Client: The target is a bacterial Asp23/Gls24 family envelope stress response protein: MTEETKLGRIEISPAAVATLASQAVLGCYGVVGLSSPSLRHGLAEVLRRDNTRRGVEVRLVDHEIVIDLYVVIEYGTRVSEVAHNVMQNVKFNVEKALGVPVAQVNVHVQGLRVSSQD

The starting minibinder is: GLEVERAPYGGGELVMIFDPERDRYLYIPFRPENPSEKQKRILRAVLEKERSKFPEPVEEIERLLD

Modelled complex:
Amino acid sequence: MTEETKLGRIEISPAAVATLASQAVLGCYGVVGLSSPSLRHGLAEVLRRDNTRRGVEVRLVDHEIVIDLYVVIEYGTRVSEVAHNVMQNVKFNVEKALGVPVAQVNVHVQGLRVSSQD
Amino acid sequence: GLEVERAPYGGGELVMIFDPERDRYLYIPFRPENPSEKQKRILRAVLEKERSKFPEPVEEIERLLD
Repeated sequence: MTEETKLGRIEISPAAVATLASQAVLGCYGVVGLSSPSLRHGLAEVLRRDNTRRGVEVRLVDHEIVIDLYVVIEYGTRVSEVAHNVMQNVKFNVEKALGVPVAQVNVHVQGLRVSSQD
Repeated sequence: GLEVERAPYGGGELVMIFDPERDRYLYIPFRPENPSEKQKRILRAVLEKERSKFPEPVEEIERLLD
């Protein structure tokens, strides 16, 4: 549903935020893909391209946008650097596209995978 | 076990909750020097969502806020 922001009368849909966030995440170096918040038998499943929004949770906390991302990162990368880059890119792209601040982006690394591209 | 580590990034800090047995991490932006009261409320709400999964790490981070 549409949510109001503290920046005025811009109507922000959580789905629009999630779509923008997922697009930004999937363009980041070192990200294999998004995963659901739930682990199945302790394992993260990389979501299919048409289902990636399940890896993004958007909520309002104290009238601020908070985004939780659930990702699988490429084995052999510096995980903290990938996570930081994801945070910055998602915050930048969502704020640029929607014109509202994003208070916090949290990154849940659900697992590490070897890319099929080598 | 579960561990908490802080990593300096981009003029701030990341708080990492780390499960080495499963290669799982939770990265939360954290700026301990000058958090506003609103920033603290937001971080506490984020931590409360994670408490059932990471009770000891959440308590450790909460101590840094007070």

Consultant: Every structure and binding outcome here comes from computation rather than measurement.

Client: Binder Y27 lies against target V79, S80, A83 and V109, with a backbone hydrogen bond to V107. What does Y27R do to binding?

Consultant: It greatly weakens predicted binding, leaving no reliable pose. This largely nonpolar patch probably suits a ring better than a charge.

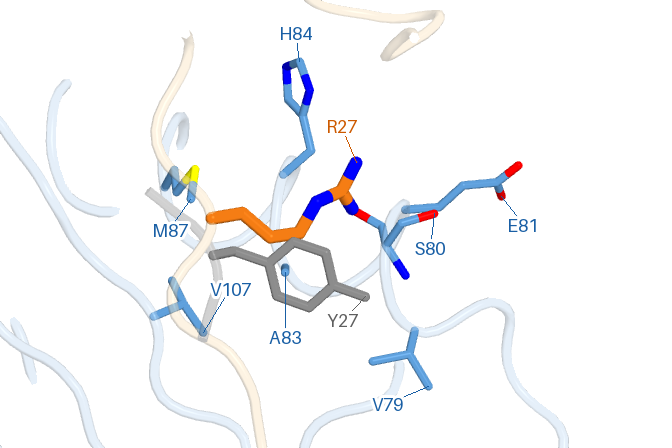
Y27R (old side chain gray, new orange) overlaid on the starting pose, near target V79, S80 and A83 (blue). The close-ups each come from a single predicted structure, whose polar contacts are dashed; only those that persist from model to model count as bonds in the text.

Client: Binder Y25 touches target V79 and V109, pairing backbones with the latter. Does the Y25G variant lose affinity?

Consultant: Yes, predicted affinity falls sharply, and the placement is uncertain. Glycine removes the packing and may loosen the strand.

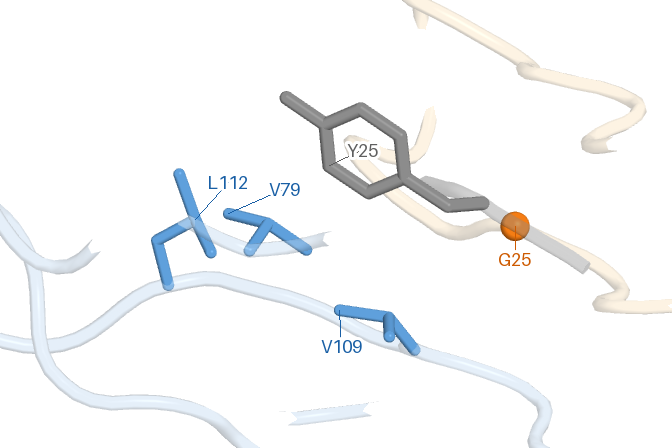
Y25G overlaid on the starting pose, near target V79 and V109.

Client: Binder R24 contacts target L39 and Q110. Would R24Q be a gain or a loss?

Consultant: A predicted gain, so this variant becomes the template for further mutations. Glutamine keeps only the Q110 contact, and binder K49 stops resting on target R59. Shedding an unpaired charge may help.

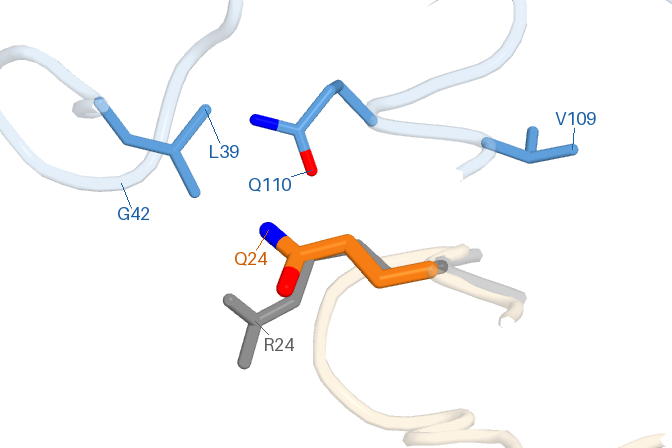
R24Q beside target L39 and Q110.

Client: Binder L43 only grazes target Q104. What does L43K do?

Consultant: It weakens modelled binding. Lysine touches and hydrogen-bonds to Q104, but perhaps that cannot repay the cost of partly burying a charge.

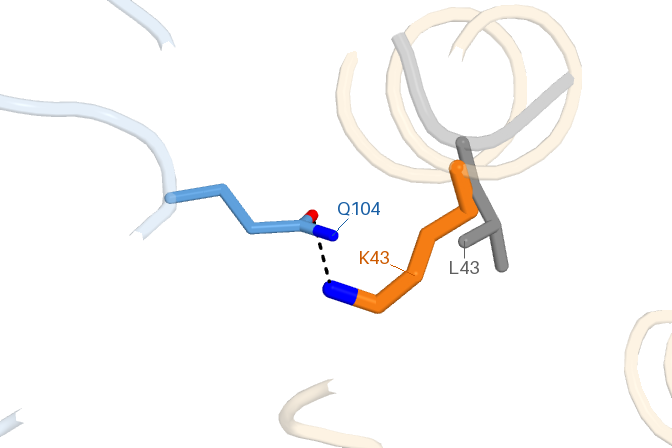
L43K beside target Q104.

Client: Binder K49 forms salt bridges with target E57 and D68 and hydrogen-bonds to Y70, close to the positive R59. Does K49R lose affinity?

Consultant: Yes, heavily in the prediction, with no dependable pose. The charge is unchanged, so arginine's broader charged tip may sit poorly beside R59.

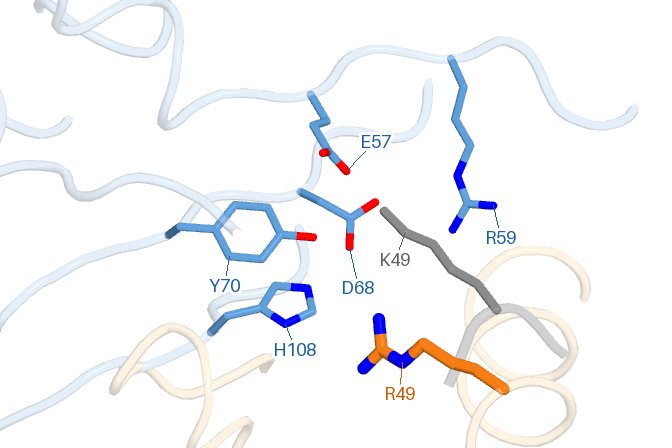
K49R overlaid on the template's pose, near target E57, R59 and D68.

Client: Besides K49's contacts, binder K38 forms a salt bridge with target E64 and touches D62, while binder R41 pairs with D62. Would K38N+R41Q+K49D be a gain or a loss?

Consultant: A large predicted loss, without a clear docking position. Stripping positive charge opposite acidic residues is the likely cause, though the mutations cannot be separated here.

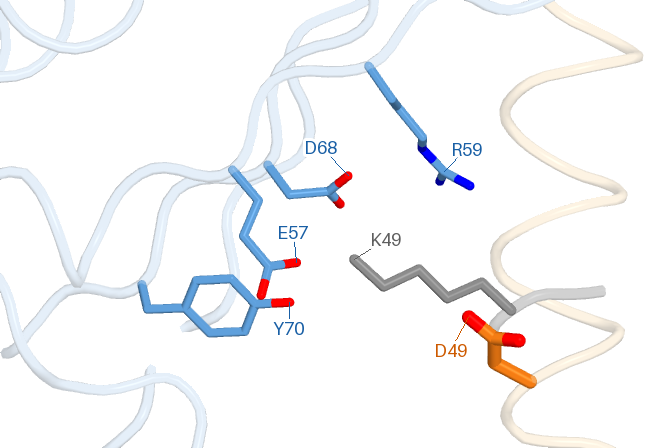
K49D overlaid on the template's pose, near target E57 and D68.

Client: What does R41A alone do, given that salt bridge to target D62?

Consultant: It greatly weakens computed binding, and no trustworthy pose emerges. Alanine cannot pair with D62, suggesting that this bridge anchors the binder's helix.

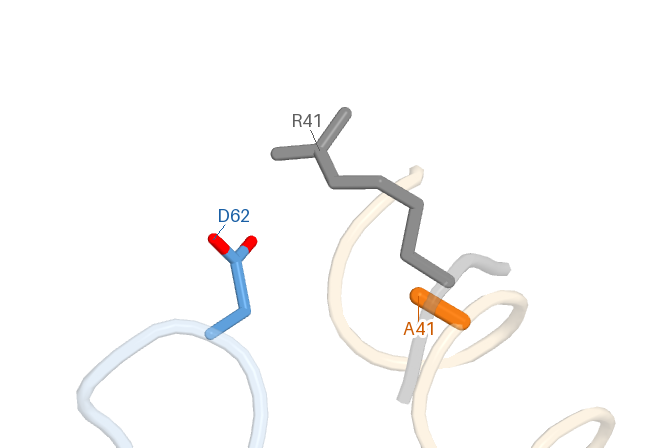
R41A overlaid on the template's pose, near target D62.

Client: Binder I42 rests against target V61 and E64. Does I42G lose affinity?

Consultant: Yes, the modelled loss is large and the pose uncertain. Glycine probably leaves a gap over V61 and destabilizes the helix.

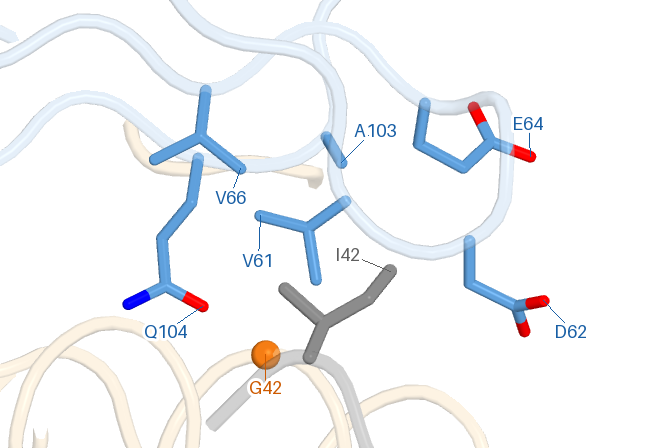
I42G overlaid on the template's pose, near target V61 and E64.

Client: Binder L26 leans on target H108. Would L26F be a gain or a loss?

Consultant: A large predicted loss, with no convincing placement. The rigid ring may be too bulky for leucine's space.

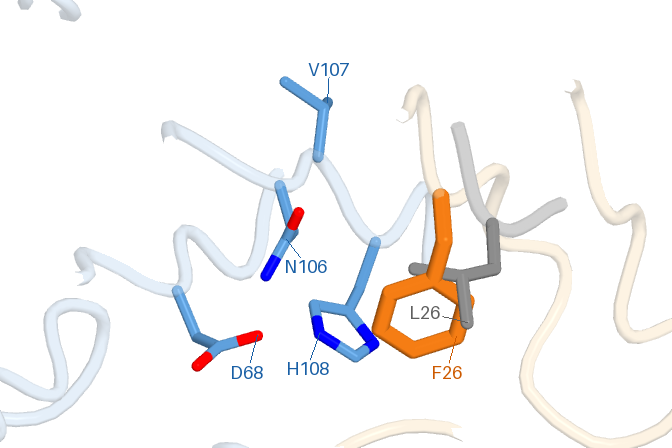
L26F overlaid on the template's pose, near target N106 and H108.

Client: Binder D23 touches target L112. What does D23T do?

Consultant: It sharply weakens predicted binding, leaving the complex ill-defined. That contact does not explain it; aspartate may help shape the turn entering the binder's strand.

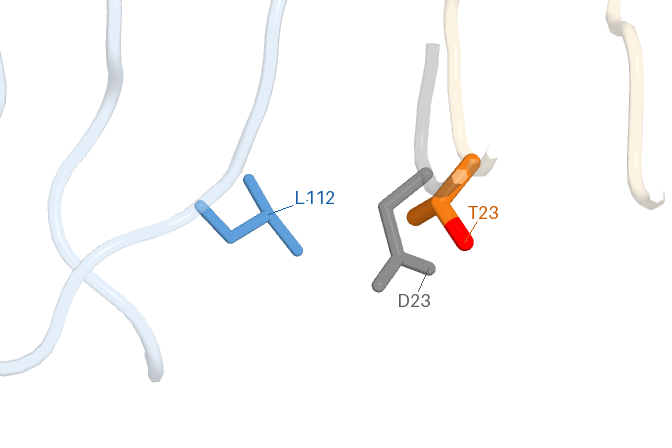
D23T beside target L112.

Client: Back at binder R41, the partner of target D62, does R41Q alone lose affinity?

Consultant: Yes, steeply in the model, again without a reliable pose. Neither alanine nor polar glutamine substitutes, which points to a need for the charge or arginine's reach.

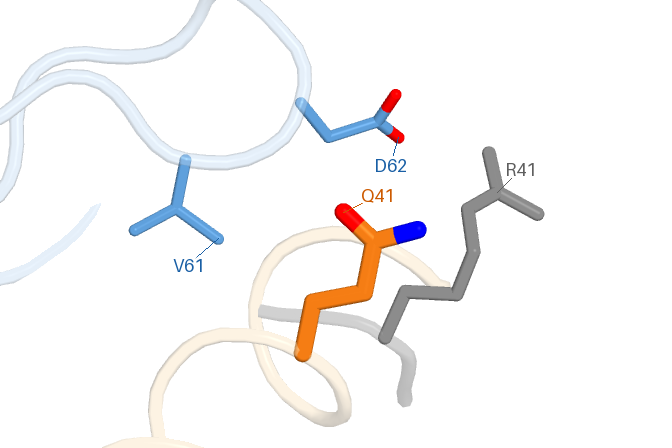
R41Q overlaid on the template's pose, near target V61 and D62.

Client: Binder I28 brushes target M87, Q104 and N106; L43 brushes Q104; and V46 brushes R59, V66, Q104 and N106. Would I28L+L43Q+V46T be a gain or a loss?

Consultant: A large predicted loss. L28 settles against N106, while Q43 and T46 stay in faint contact. Binder I42 reaches Q104, and K49 shifts onto R59, losing its bridge to target D68. The added polarity may disturb the helix's packing, but no single mutation can be blamed.

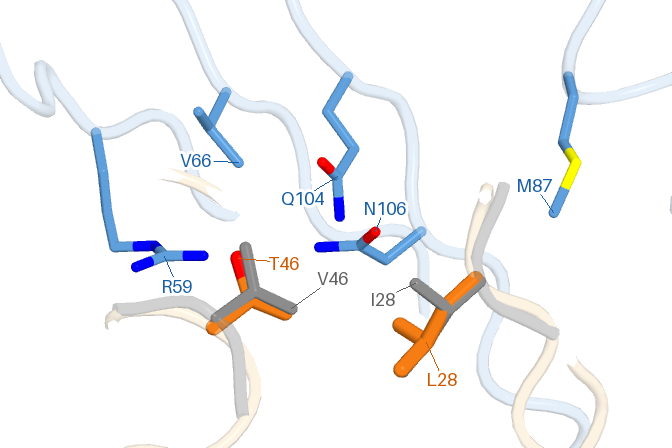
V46T and I28L near target V66, Q104 and N106.

Client: Binder P29 sits against target M87, Q104 and V105. What does P29M do?

Consultant: It greatly strengthens predicted binding and gives the new template. Methionine itself only skims target M87, Q104 and N106, but the strand rearranges. Binder L26 takes over Y25's backbone bond to target V109, Y27 now meets target N106 and H108, and Q24 eases off target Q110.

The strand apparently slips by one residue. Proline lacks a backbone NH and restricts strand geometry, so removing it may permit better pairing.

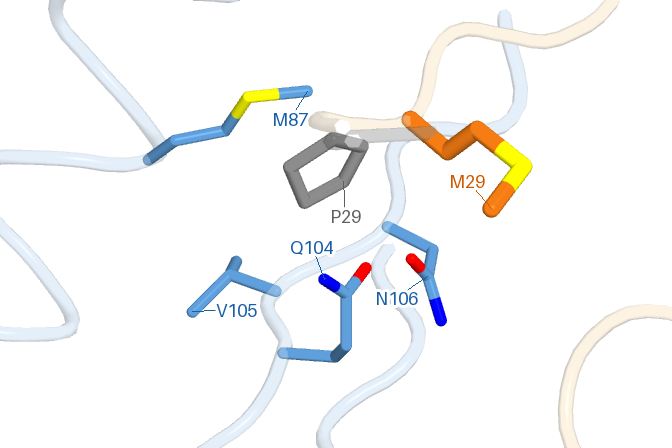
P29M near target M87, Q104 and N106.

Client: Binder L14 now touches target S80, H84 and M87, Y25 touches V79, and K38 retains D62 and its E64 bridge. Does L14I+Y25R+K38Y lose affinity?

Consultant: Yes, predicted affinity drops. I14 keeps only H84, and R25 scarcely reaches V79 and V109. Y38 hydrogen-bonds to E64 and D62's backbone, and binder V46 gains target V66. These additions may not offset thinner packing and the lost bridge, though each mutation's share is unknown.

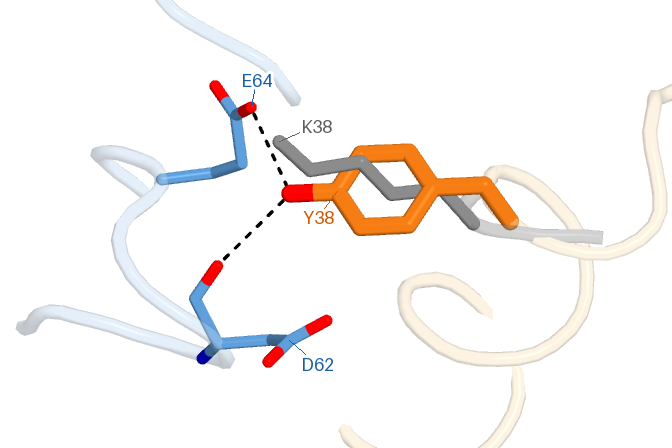
K38Y beside target D62 and E64.

Client: Binder I28 now contacts target A83, M87 and V107, pairing backbones with V107. Would I28Y be a gain or a loss?

Consultant: Neither, in the prediction, so I28 stays. Tyrosine keeps the pairing, hydrogen-bonds to target S80 and lies against A83 and V109. However, it gives up M87, and binder Y25 loses target V79, so the changes may cancel.

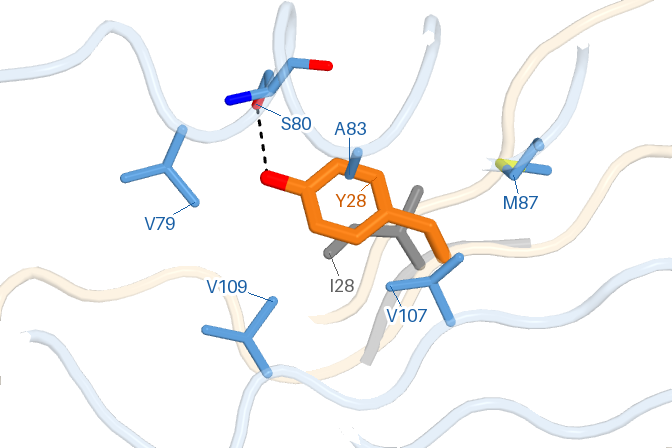
I28Y among target S80, A83, M87 and V109.

Client: Binder M16 touches target S80, Y25 touches V79, and F30 has a backbone-mediated hydrogen bond to Q104. What does M16F+Y25F+F30Q do?

Consultant: Nothing notable; modelled binding holds steady and the template is unchanged. Those contacts persist, and Q30 adds target M87. Y25's hydroxyl looks dispensable, although opposing effects could be hidden.

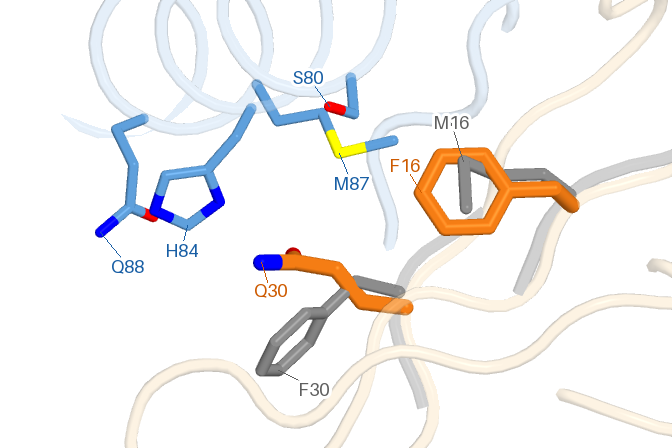
F30Q and M16F near target S80 and M87.

Client: Binder K49 now pairs with target E57, rests on R59 and hydrogen-bonds to Y70. Does K49W lose affinity?

Consultant: No, predicted affinity is preserved, though the template keeps lysine. Tryptophan lies across target R59, V61 and V66, plausibly trading polar bonds for packing. Positive charge therefore seems optional here in this template.

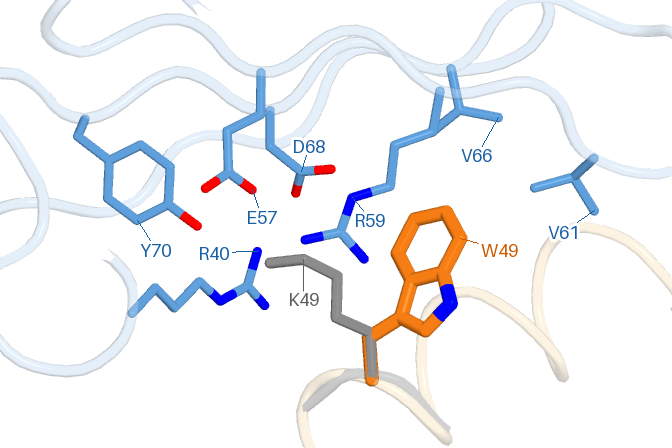
K49W near target R59, V61 and V66.

Client: Binder F30 has that hydrogen bond to target Q104. Would F30L be a gain or a loss?

Consultant: A large predicted loss, with no settled pose. The contacts do not explain it, especially as glutamine was tolerated alongside other mutations.

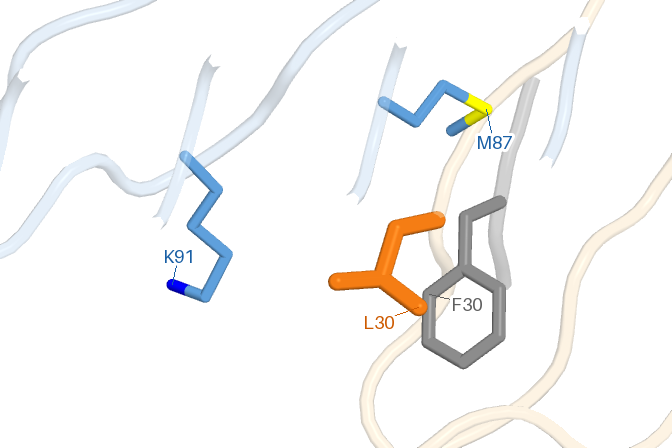
F30L overlaid on the template's pose, near target M87 and K91.

Client: Binder L2 has no lasting target contact, Y9 touches target H84, and Q24 skims V109, Q110 and G111. What does L2Y+Y9K+Q24M do?

Consultant: It strengthens predicted binding and becomes the template. K9 keeps H84 and adds a salt bridge to target E81, while M24 nestles against target V109, G111 and L112. Y2 still makes no steady contact. The bridge and the nonpolar packing could both help, but neither is isolated.

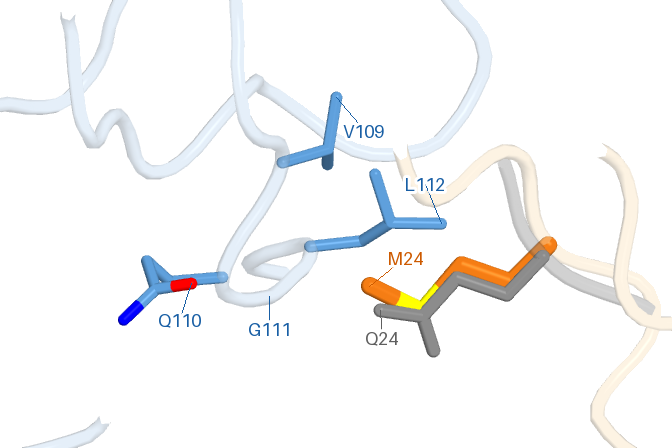
Q24M beside target V109, G111 and L112.

Client: Which design is best overall?

Consultant: That last variant, L2Y+Y9K+R24M+P29M relative to the start. It is predicted to bind far better, with a confidently modelled interface.

Its sequence is: GYEVERAPKGGGELVMIFDPERDMYLYIMFRPENPSEKQKRILRAVLEKERSKFPEPVEEIERLLD

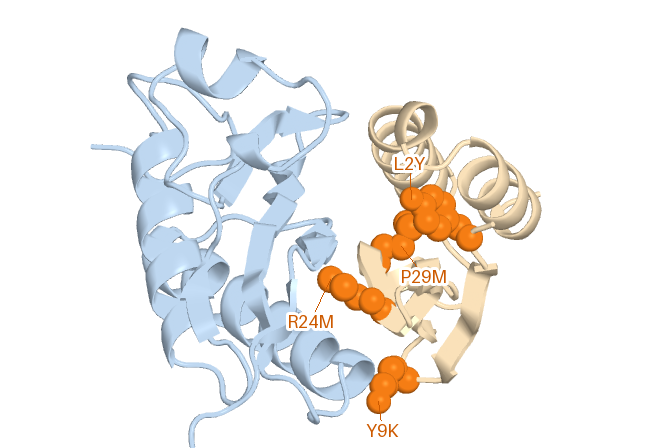
The final complex, with the target pale blue, the binder pale orange and side chains changed from the start as orange spheres.

Client: What does this target want from a binder?

Consultant: The predictions favor a strand running along the target's exposed strand edge, with binder L26 and I28 pairing backbones with target V109 and V107, and no proline at 29. They favor nonpolar cover of the neighboring target helix: a ring at binder 25 for V79, isoleucine or tyrosine at 28 for A83, and leucine at 14 for H84 and M87. Binder Y27 covers target N106 and H108, and an uncharged residue suits 24.

On the binder's helix, they favor R41 opposite target D62 and nonpolar I42 over V61. Binder K38 and K9 pair with target E64 and E81, though neither is tested alone. Position 49 accepts lysine or tryptophan.

They disfavor glycine at binder 25 or 42, a neutral residue at 41, lysine at 43 and leucine at 30. Arginine at 27 or 49, phenylalanine at 26 and threonine at 23 also fare badly, though these are tried only before the strand shifts.